The target is a transcriptional regulator of the HxlR family from Streptomyces, a family of DNA-binding proteins; the sequence used here may be only one domain of it.

Target sequence: MAKGSTMTRGRARDTEVCGVTAAIAVIDGKWKTALLWLLESGPHRPAELRRRLPGLSEKVLTQALREMAEDGLVHREVYDVLPLKTEYSLTDVGRELSELLGPVSDWGHRRLERLSGDRVAP

The site combines three kinds of surface. Target helices supply P46, A47, E48, R50, R51, E58, K59, T62, Q63, R66 and E70. Strands add R76, T86 and Y88, and loops add R45, L82, P83, L84 and K85. It is therefore rich in arginine, with greasy patches between the charges.

The binder is a 67-residue minibinder.

Starting design: SLSLEEQKAIDKEIYQIQREEVYQQTLRYFDEKGITSPAEQKQLIEDAMIDLMVDYLMGLLELEEAQ

Modelled complex:
């Protein structure tokens, strides 16, 4: 099927699924939750993000940032300074999602603790 | 009329020109801000080049999506 003007493959989200499924879809992939976490502390240049995330290539970083921008989670700002500087920051929507992931992270940490302490499970 | 590969080749040539421009802008920035530490200078150049690479790759993704 050829791509039409009303549908874009790969970035479309079916809003008829449950809200949790919709939220999970925008943080899919290996790196997006880490990027959200880093950007909570403020705007970052791509070079800073790459340094903080060993193993993250420029290509993969670019793809993740592009997808996050398309999903409305991050804002790209180009400053008219010398040298040219580009920074990524959370939008209000991205910050809201990042904050909501805090309790999810706490739940995940408790699960990991249970798994390491619950070695006598049946 | 230009193929995707021809358009990518043009964007790559532009990117190579931009690398030299950004390098020169960064050198001027050192003079303007009085940055003389070789380690700091090296880091700032590397950061600018990574940032430019990400911008170039964003452009390639946009070009591919237009197909």
């Amino acid at each position: 099927m050829a791509k039409g003007s009303t549908m874009t493959r790969g970035r479309a989200r079916d809003t008829e699924v449950c809200g949790v499924t919709a939220a999970i879809a925008v943080i899919d992939g290996k790196w997006k939750t880490a990027l959200l976490w880093l950007l909570e502390s403020g705007p970052h240049r791509p070079a800073e993000l790459r340094r903080r995330l060993p193993g993250l290539s420029e290509k993969v970083l670019t793809q993740a940032l592009r997808e996050m921008a398309e999903d409305g989670l991050v804002h790209r700002e180009v400053y008219d300074v010398l040298p040219l500087k580009t920074e990524y920051s959370l939008t209000d929507v991205g910050r809201e999602l990042s904050e909501l992931l805090g309790p999810v992270s706490d739940w995940g940490h408790r699960r990991l603790e249970r798994l390491s302490g619950d070695r006598v499970a049946p | 009329s230009l193929s995707l590969e021809e358009q990518k080749a043009i964007d790559k040539e532009i990117y190579q020109i931009q690398r030299e421009e950004v390098y020169q802008q960064t050198l001027r920035y050192f003079d303007e801000k009085g940055i003389t530490s070789p380690a700091e200078q090296k880091q700032l150049i590397e950061d600018a080049m990574i940032d430019l690479m990400v911008d170039y790759l964003m452009g390639l993704l946009e070009l591919e999506e237009a197909q």

Two of its helices touch the target. In helix 1, Q25 and Y29 pack on target P83. Helix 2 does most of the work: D47, D51, D55, E62 and E65 form salt bridges with target arginines, while I50, M53, V54, L57, M58 and L61 pack mainly on target A47, P46, E58, T62 and R66.

The structures and the effects on binding are all computed, plausible guesses from a prediction model rather than laboratory measurements. Each step changes the reference, meaning the best-predicted design so far. A change that is predicted to improve it is kept; otherwise the reference stays as it was.

Step 1. What does V22→F, in helix 1, do to the starting design?

Result: The predicted effect is negative. V22 only grazes target P83, whereas F22 packs on both P83 and L84. Elsewhere, D55 loses its hydrogen bond to target T86 and E62 its salt bridge with target R66. The larger aromatic ring may gain local contact at the expense of helix 2. The reference is unchanged.

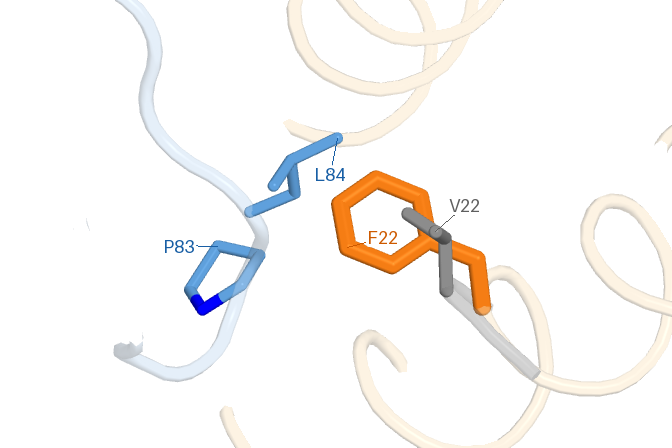
Close-up of V22→F, with the old side chain in gray, the new one in orange and target residues P83 and L84 in blue. These views use one predicted model apiece and draw its polar contacts as dashes; the description keeps to bonds found in a majority of the models.

Step 2. What if D51→P + M58→I + E62→K are made together in helix 2?

Result: The combination is predicted to be strongly damaging. In the reference, D51 pairs with target R45 and hydrogen-bonds to the backbone of target A47, M58 packs on target T62, L65, R66 and Y88, and E62 pairs with target R66. The model finds no reliable placement for the variant, so its new contacts cannot be read. Proline tends to disrupt a helix, and lysine would bring positive charge towards R66; either could contribute, but the step cannot separate them. The reference stays.

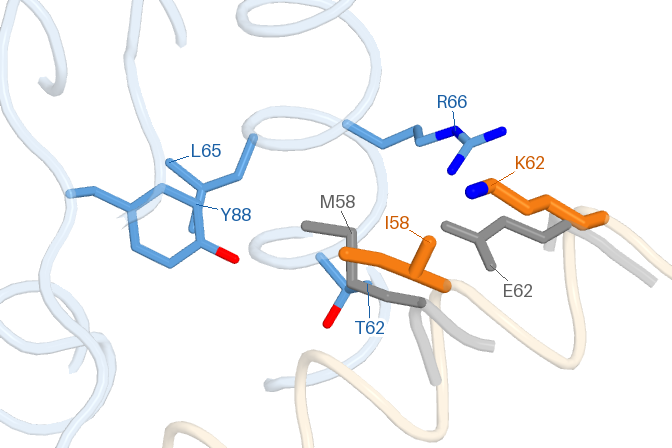
M58→I and E62→K, laid onto the earlier design's pose, with target residues T62, L65, R66 and Y88.

Step 3. How does D55→T, in helix 2, compare with the reference?

Result: Computed binding goes up. D55 holds a salt bridge with target R76 and a hydrogen bond to target T86; T55 keeps only a hydrogen bond to R76. Around it, E46 gains a salt bridge with target R51, I50 reaches target P46 and D51 packs on target L84, though D51 gives up its packing on R45 and its hydrogen bond to the A47 backbone. The smaller, uncharged threonine may allow a better overall arrangement. D55→T joins the reference.

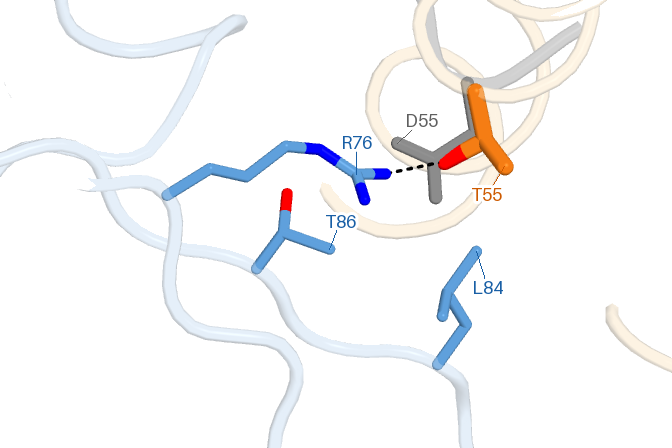
Close-up of D55→T with target residues R76, L84 and T86.

Step 4. What follows from V54→I, in the middle of helix 2?

Result: Computed binding goes down. V54 packs on target P46 and T62, and I54 keeps both while adding target E58. More contact does not bring a better prediction here; perhaps the extra carbon is awkward to fit. The reference keeps V54.

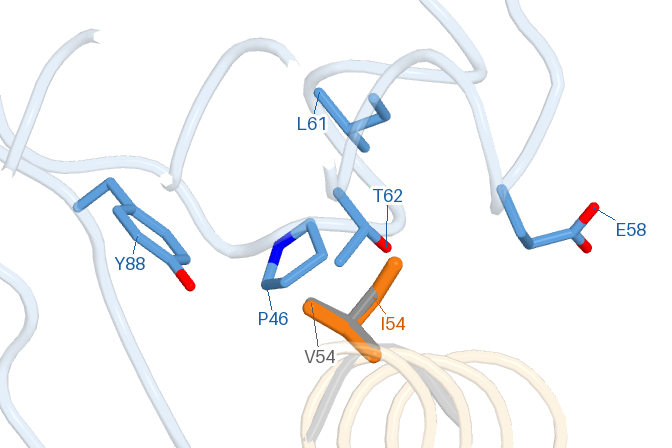
Close-up of V54→I with target residues P46, E58, L61, T62 and Y88.

Step 5. What if Y29→F in helix 1 is combined with D51→S + E65→K in helix 2?

Result: The predicted effect is strongly negative. Before the change, Y29 packs on target P83. D51 pairs with target R45, packs on L84 and K85, and hydrogen-bonds to both the side chain and the backbone of T86. E65 pairs with target R66, although target E70 lies close by with the same charge. No dependable pose emerges for the variant. Serine cannot replace the charge of D51, and lysine would face R66 with like charge, but the blame cannot be divided. None of the three is kept.

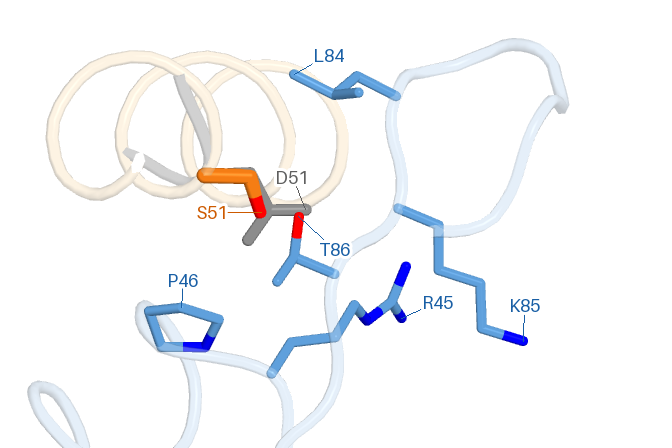
Close-up of D51→S with target residues R45, P46, L84, K85 and T86.

Step 6. What happens with Q25→M in helix 1 plus I50→H + L61→I in helix 2?

Result: This set is predicted to be highly damaging. In the reference, Q25 packs on target L82 and P83, I50 on target P46 and A47, and L61 on target Q63 and R66. The model cannot place the variant with confidence, so the contacts do not explain the loss or show which mutation matters most. The reference is retained.

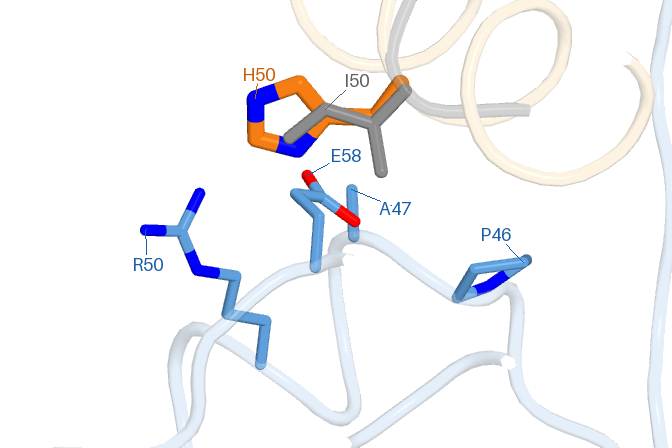
Close-up of I50→H with target residues P46, A47, R50 and E58.

Step 7. What does D51→I do when made alone?

Result: Computed binding goes down sharply. D51 has a salt bridge with target R45, packing on L84 and K85, and hydrogen bonds to the side chain and backbone of T86. No trustworthy pose is found with I51. Isoleucine can offer neither the negative charge nor the hydrogen bonds, which is a likely reason for the fall. D51 remains in the reference.

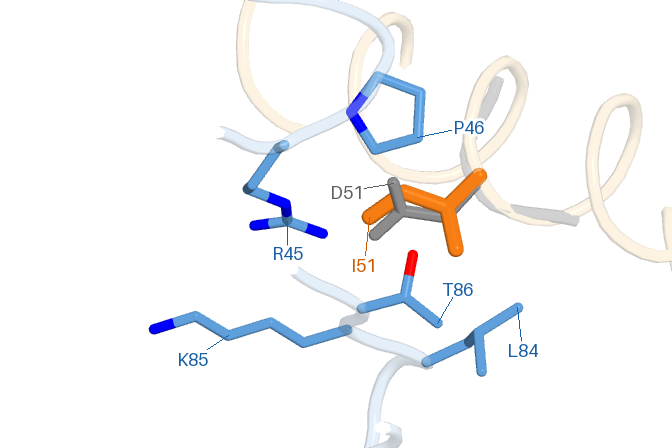
D51→I, laid onto the earlier design's pose, with target residues R45, P46, L84, K85 and T86.

Step 8. How does the reference respond to Q25→K, in helix 1?

Result: The mutation is predicted to be unfavorable. Q25 packs on target L82 and P83, but K25 keeps only P83. The binder's T26 and Y29 also lose their packing on P83, and E46 loses its salt bridge with target R51. Lysine's positive charge finds no acidic partner here, which may be part of the problem. Q25 is kept.

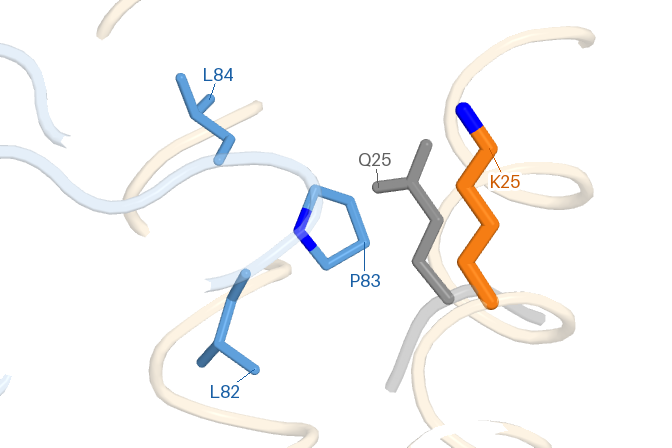
Close-up of Q25→K with target residues L82, P83 and L84.

Step 9. What is the effect of E46→L, near the start of helix 2?

Result: The predicted effect is negative, and large. E46 forms a salt bridge with target R51, while L46 finds no lasting contact with the target. Q25 also loses its packing on target P83. Leucine cannot pair with an arginine, so the missing charge is a reasonable explanation. The reference does not change.

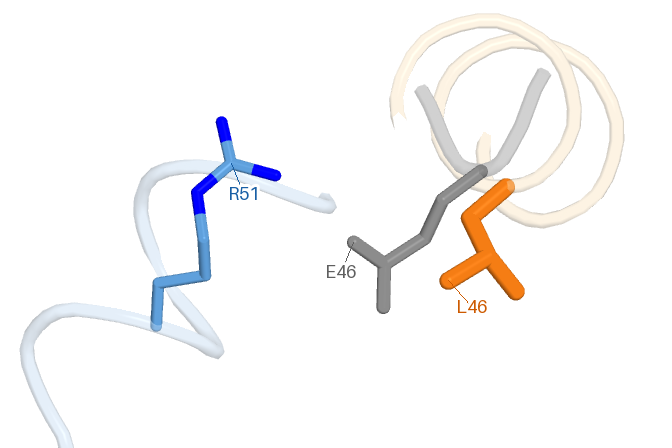
Close-up of E46→L with target residue R51.

Step 10. What if V22→L in helix 1 is joined by I50→T + M53→A in helix 2?

Result: Together they are predicted to be advantageous. L22 packs on target P83 and L84, which V22 only brushes. T50 keeps the packing of I50 on target P46 and A47, while A53 nearly gives up M53's contact with target E58. D47 now also packs on target R45, and D51 on T86. A better hydrophobic fit at 22 may help, but the step does not show how the credit is shared. All three mutations enter the reference, alongside D55→T.

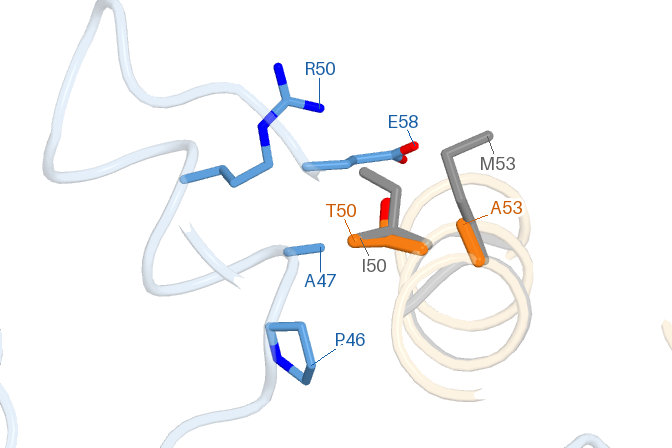
Close-up of I50→T and M53→A with target residues P46, A47, R50 and E58.

Step 11. Can D47, in helix 2, be replaced through D47→L?

Result: The swap is predicted to be tolerated, with computed binding about level. D47 packs on target R45 and pairs with target R51. L47 loses the salt bridge but packs on R45 and target E48, and the backbone of the binder's Q43 gains a hydrogen bond to R51. These gains may roughly offset the lost charge pair. With no improvement, D47 stays in the reference.

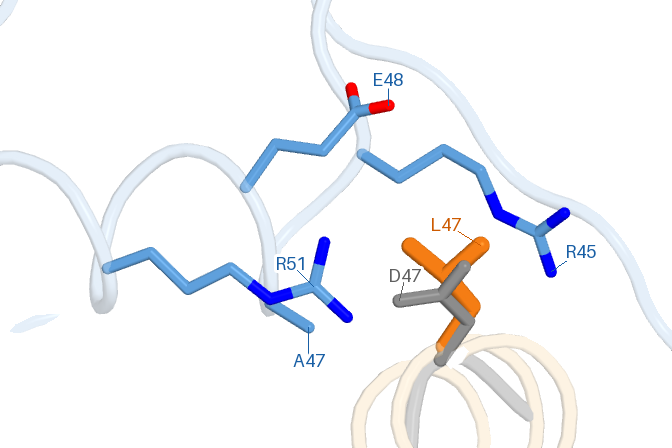
Close-up of D47→L with target residues R45, A47, E48 and R51.

Step 12. And what if the same position takes a small polar residue, D47→S?

Result: Computed binding goes down. The packing on target R45 and the salt bridge with R51 both disappear, leaving S47 with only faint contact to R45, A47 and R51. Serine has neither the charge of aspartate nor the bulk of leucine, which could account for the drop. The reference still carries D47.

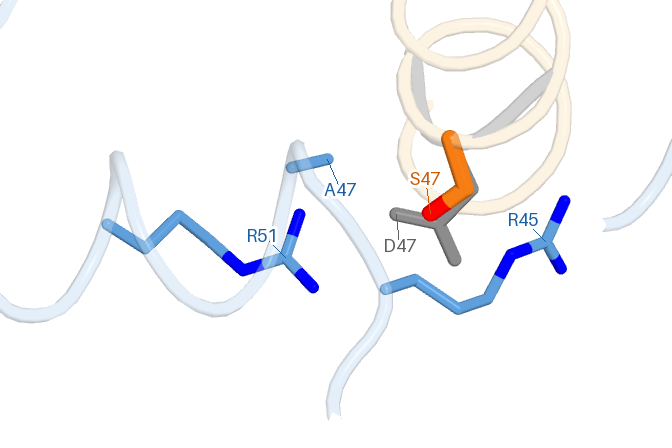
Close-up of D47→S with target residues R45, A47 and R51.

Step 13. What do L22→V in helix 1, S37→D in the loop and A53→E in helix 2 do together?

Result: As a set they are predicted to be unfavorable. V22 loses the firm packing of L22 on target P83 and L84, and position 37 touches nothing before or after. E53 packs on target E58 but brings like charge close to it. There are gains too: A48 packs on P83, and T50 packs on and hydrogen-bonds to E58. Weaker packing and charge repulsion may outweigh these, though their shares are unknown. The reference remains as it was.

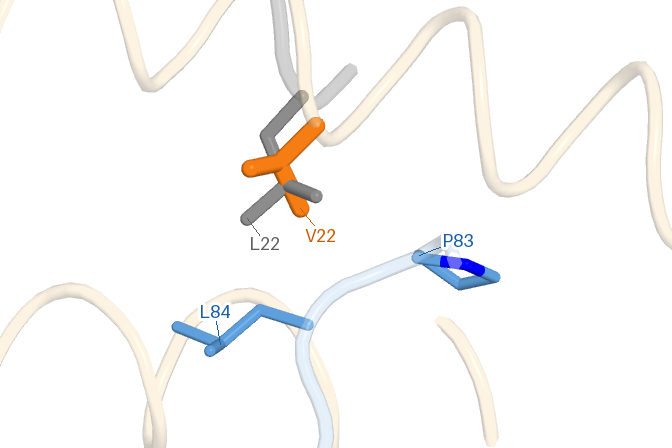
Close-up of L22→V with target residues P83 and L84.

Step 14. What does L52→E, in helix 2, do?

Result: The mutation is predicted to be severely damaging. L52 packs on target L84, and with E52 the model no longer gives a pose that can be relied on. Putting a charged side chain where two leucines meet is a probable cause. L52 is retained.

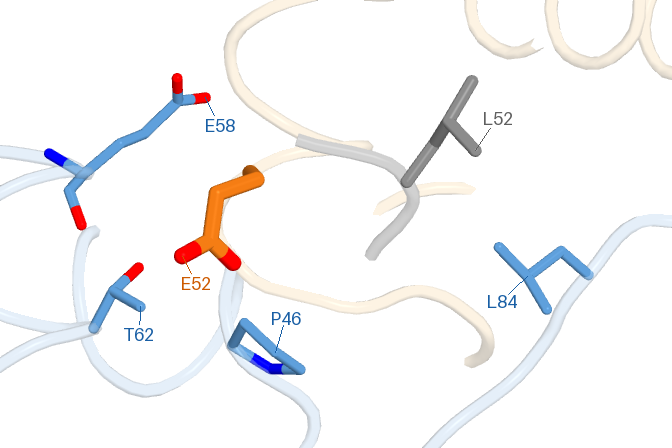
L52→E, laid onto the earlier design's pose, with target residues P46, E58, T62 and L84.

Step 15. What if helix 2 takes A53→K + T55→E + E65→K?

Result: Computed binding drops a long way, even though new charge pairs appear. K53 packs on and pairs with target E58, E55 replaces a hydrogen bond to target R76 with a salt bridge, and K65 pairs with target E70. Against that, K65 sits near target R66 with like charge instead of pairing with it, and D51 no longer packs on T86. The repulsion at R66 may contribute, but the contacts do not fully explain so large a fall. No change is made to the reference.

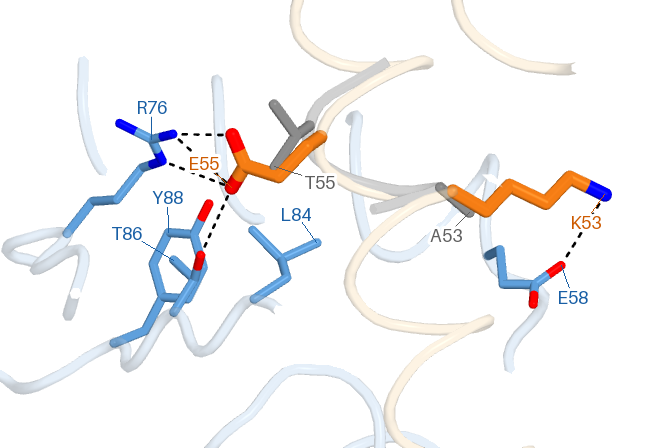
Close-up of T55→E and A53→K with target residues E58, R76, L84, T86 and Y88.

Step 16. How does the reference fare with L57→F + E62→I + E65→F, further along helix 2?

Result: The predicted effect is strongly negative. F57 keeps L57's packing on target E58 and T62 and adds K59. I62 has no steady contact, however, and F65 only skims target R66, so two salt bridges with R66 are gone. A gain of a D47 salt bridge with target R45 does not rescue the design. Losing both negative charges beside R66 is the likeliest reason, though L57→F cannot be cleared. The earlier residues stay.

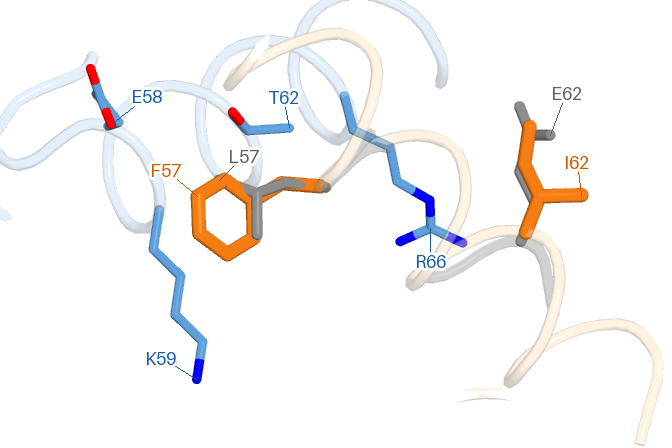
Close-up of L57→F and E62→I with target residues E58, K59, T62 and R66.

Step 17. What does M58→L, in helix 2, change?

Result: The mutation is predicted to be advantageous. M58 packs on target T62, L65, R66 and Y88; L58 keeps T62 and R66, gives up L65 and Y88, and reaches R76. Contacts are traded rather than added, so they explain little. Leucine is less flexible than methionine, which may help. M58→L joins the reference.

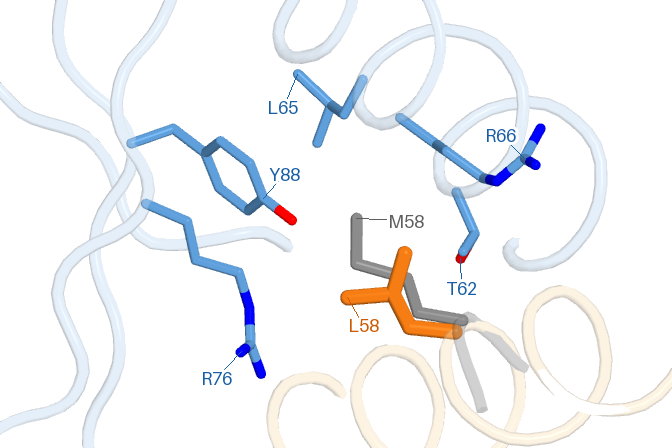
Close-up of M58→L with target residues T62, L65, R66, R76 and Y88.

Step 18. What if A48→D places a charge in helix 2?

Result: Computed binding falls steeply. A48 makes only light contact with target R45 and L84, and no credible pose is found for D48. A nearby arginine might seem to welcome an acid, so the contacts alone do not account for this; the larger, charged side chain may simply not fit beside L84. A48 is kept.

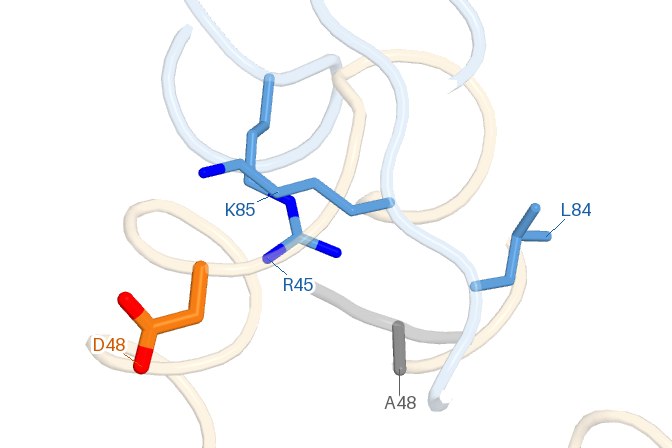
A48→D, laid onto the earlier design's pose, with target residues R45, L84 and K85.

Step 19. What is the outcome of E46→R + A48→Y + D51→A in helix 2?

Result: The trio is predicted to be highly damaging. It removes E46's salt bridge with target R51 and D51's contacts with target R45, L84, K85 and T86, and it puts a bulky ring in place of A48. The model offers no firm pose to examine. R46 would set positive charge against R51, a plausible contributor among three. The reference is unchanged.

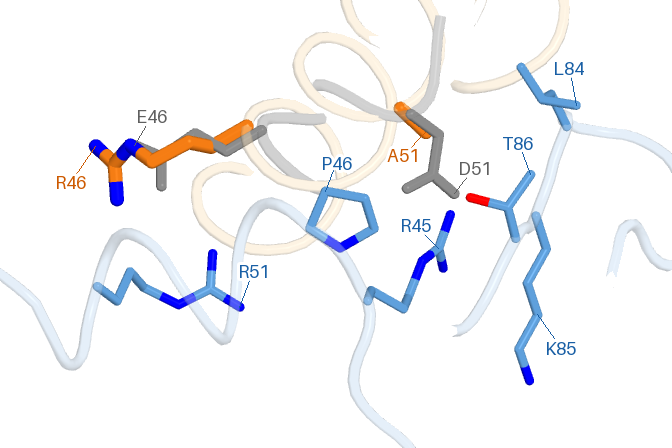
D51→A and E46→R, laid onto the earlier design's pose, with target residues R45, P46, R51, L84, K85 and T86.

The best design overall is the reference from step 17, carrying V22→L + I50→T + M53→A + D55→T + M58→L. It is predicted to be far better than the starting design, and the model is confident of its interface.

Final design: SLSLEEQKAIDKEIYQIQREELYQQTLRYFDEKGITSPAEQKQLIEDAMTDLAVTYLLGLLELEEAQ

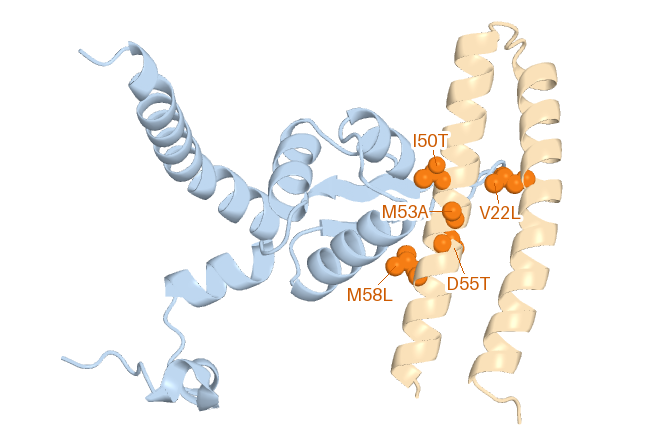
The whole final complex, with the target in pale blue, the binder in pale orange and the side chains that differ from the start as orange spheres.

What does this target want from a binder? The predictions favor acids in helix 2 facing the target's arginines. E46 pairs with R51, and D51 pairs with R45 while hydrogen-bonding to T86; single swaps to a hydrophobic residue at either position are predicted to be very costly. Position 47 is more forgiving: aspartate and leucine score alike, but serine loses out. At 65, an acid beside R66 looks sensible, though every change there came with others.

Between the acids, the predictions favor hydrophobic side chains of the right size: L52 against L84, V54 rather than isoleucine against P46 and T62, and L58 rather than methionine near T62, R66 and R76. L57 and L61 also pack here, but were changed only in mixed sets. Position 48 appears to need a small residue, and position 55 does better with threonine than with aspartate. T50 and A53 belong to a successful set, so their separate value is unknown.

In helix 1, L22 and Y29 pack on P83. Phenylalanine at 22 is predicted to be worse than the original valine, while leucine's advantage rests on combined steps. At 25, glutamine is preferred to lysine.

What to avoid, by these predictions, is removing the acids at 46 and 51, placing a charge at 48 or 52, and assuming that an added contact or salt bridge must help. Steps 4 and 15 both gain contacts and still fall behind.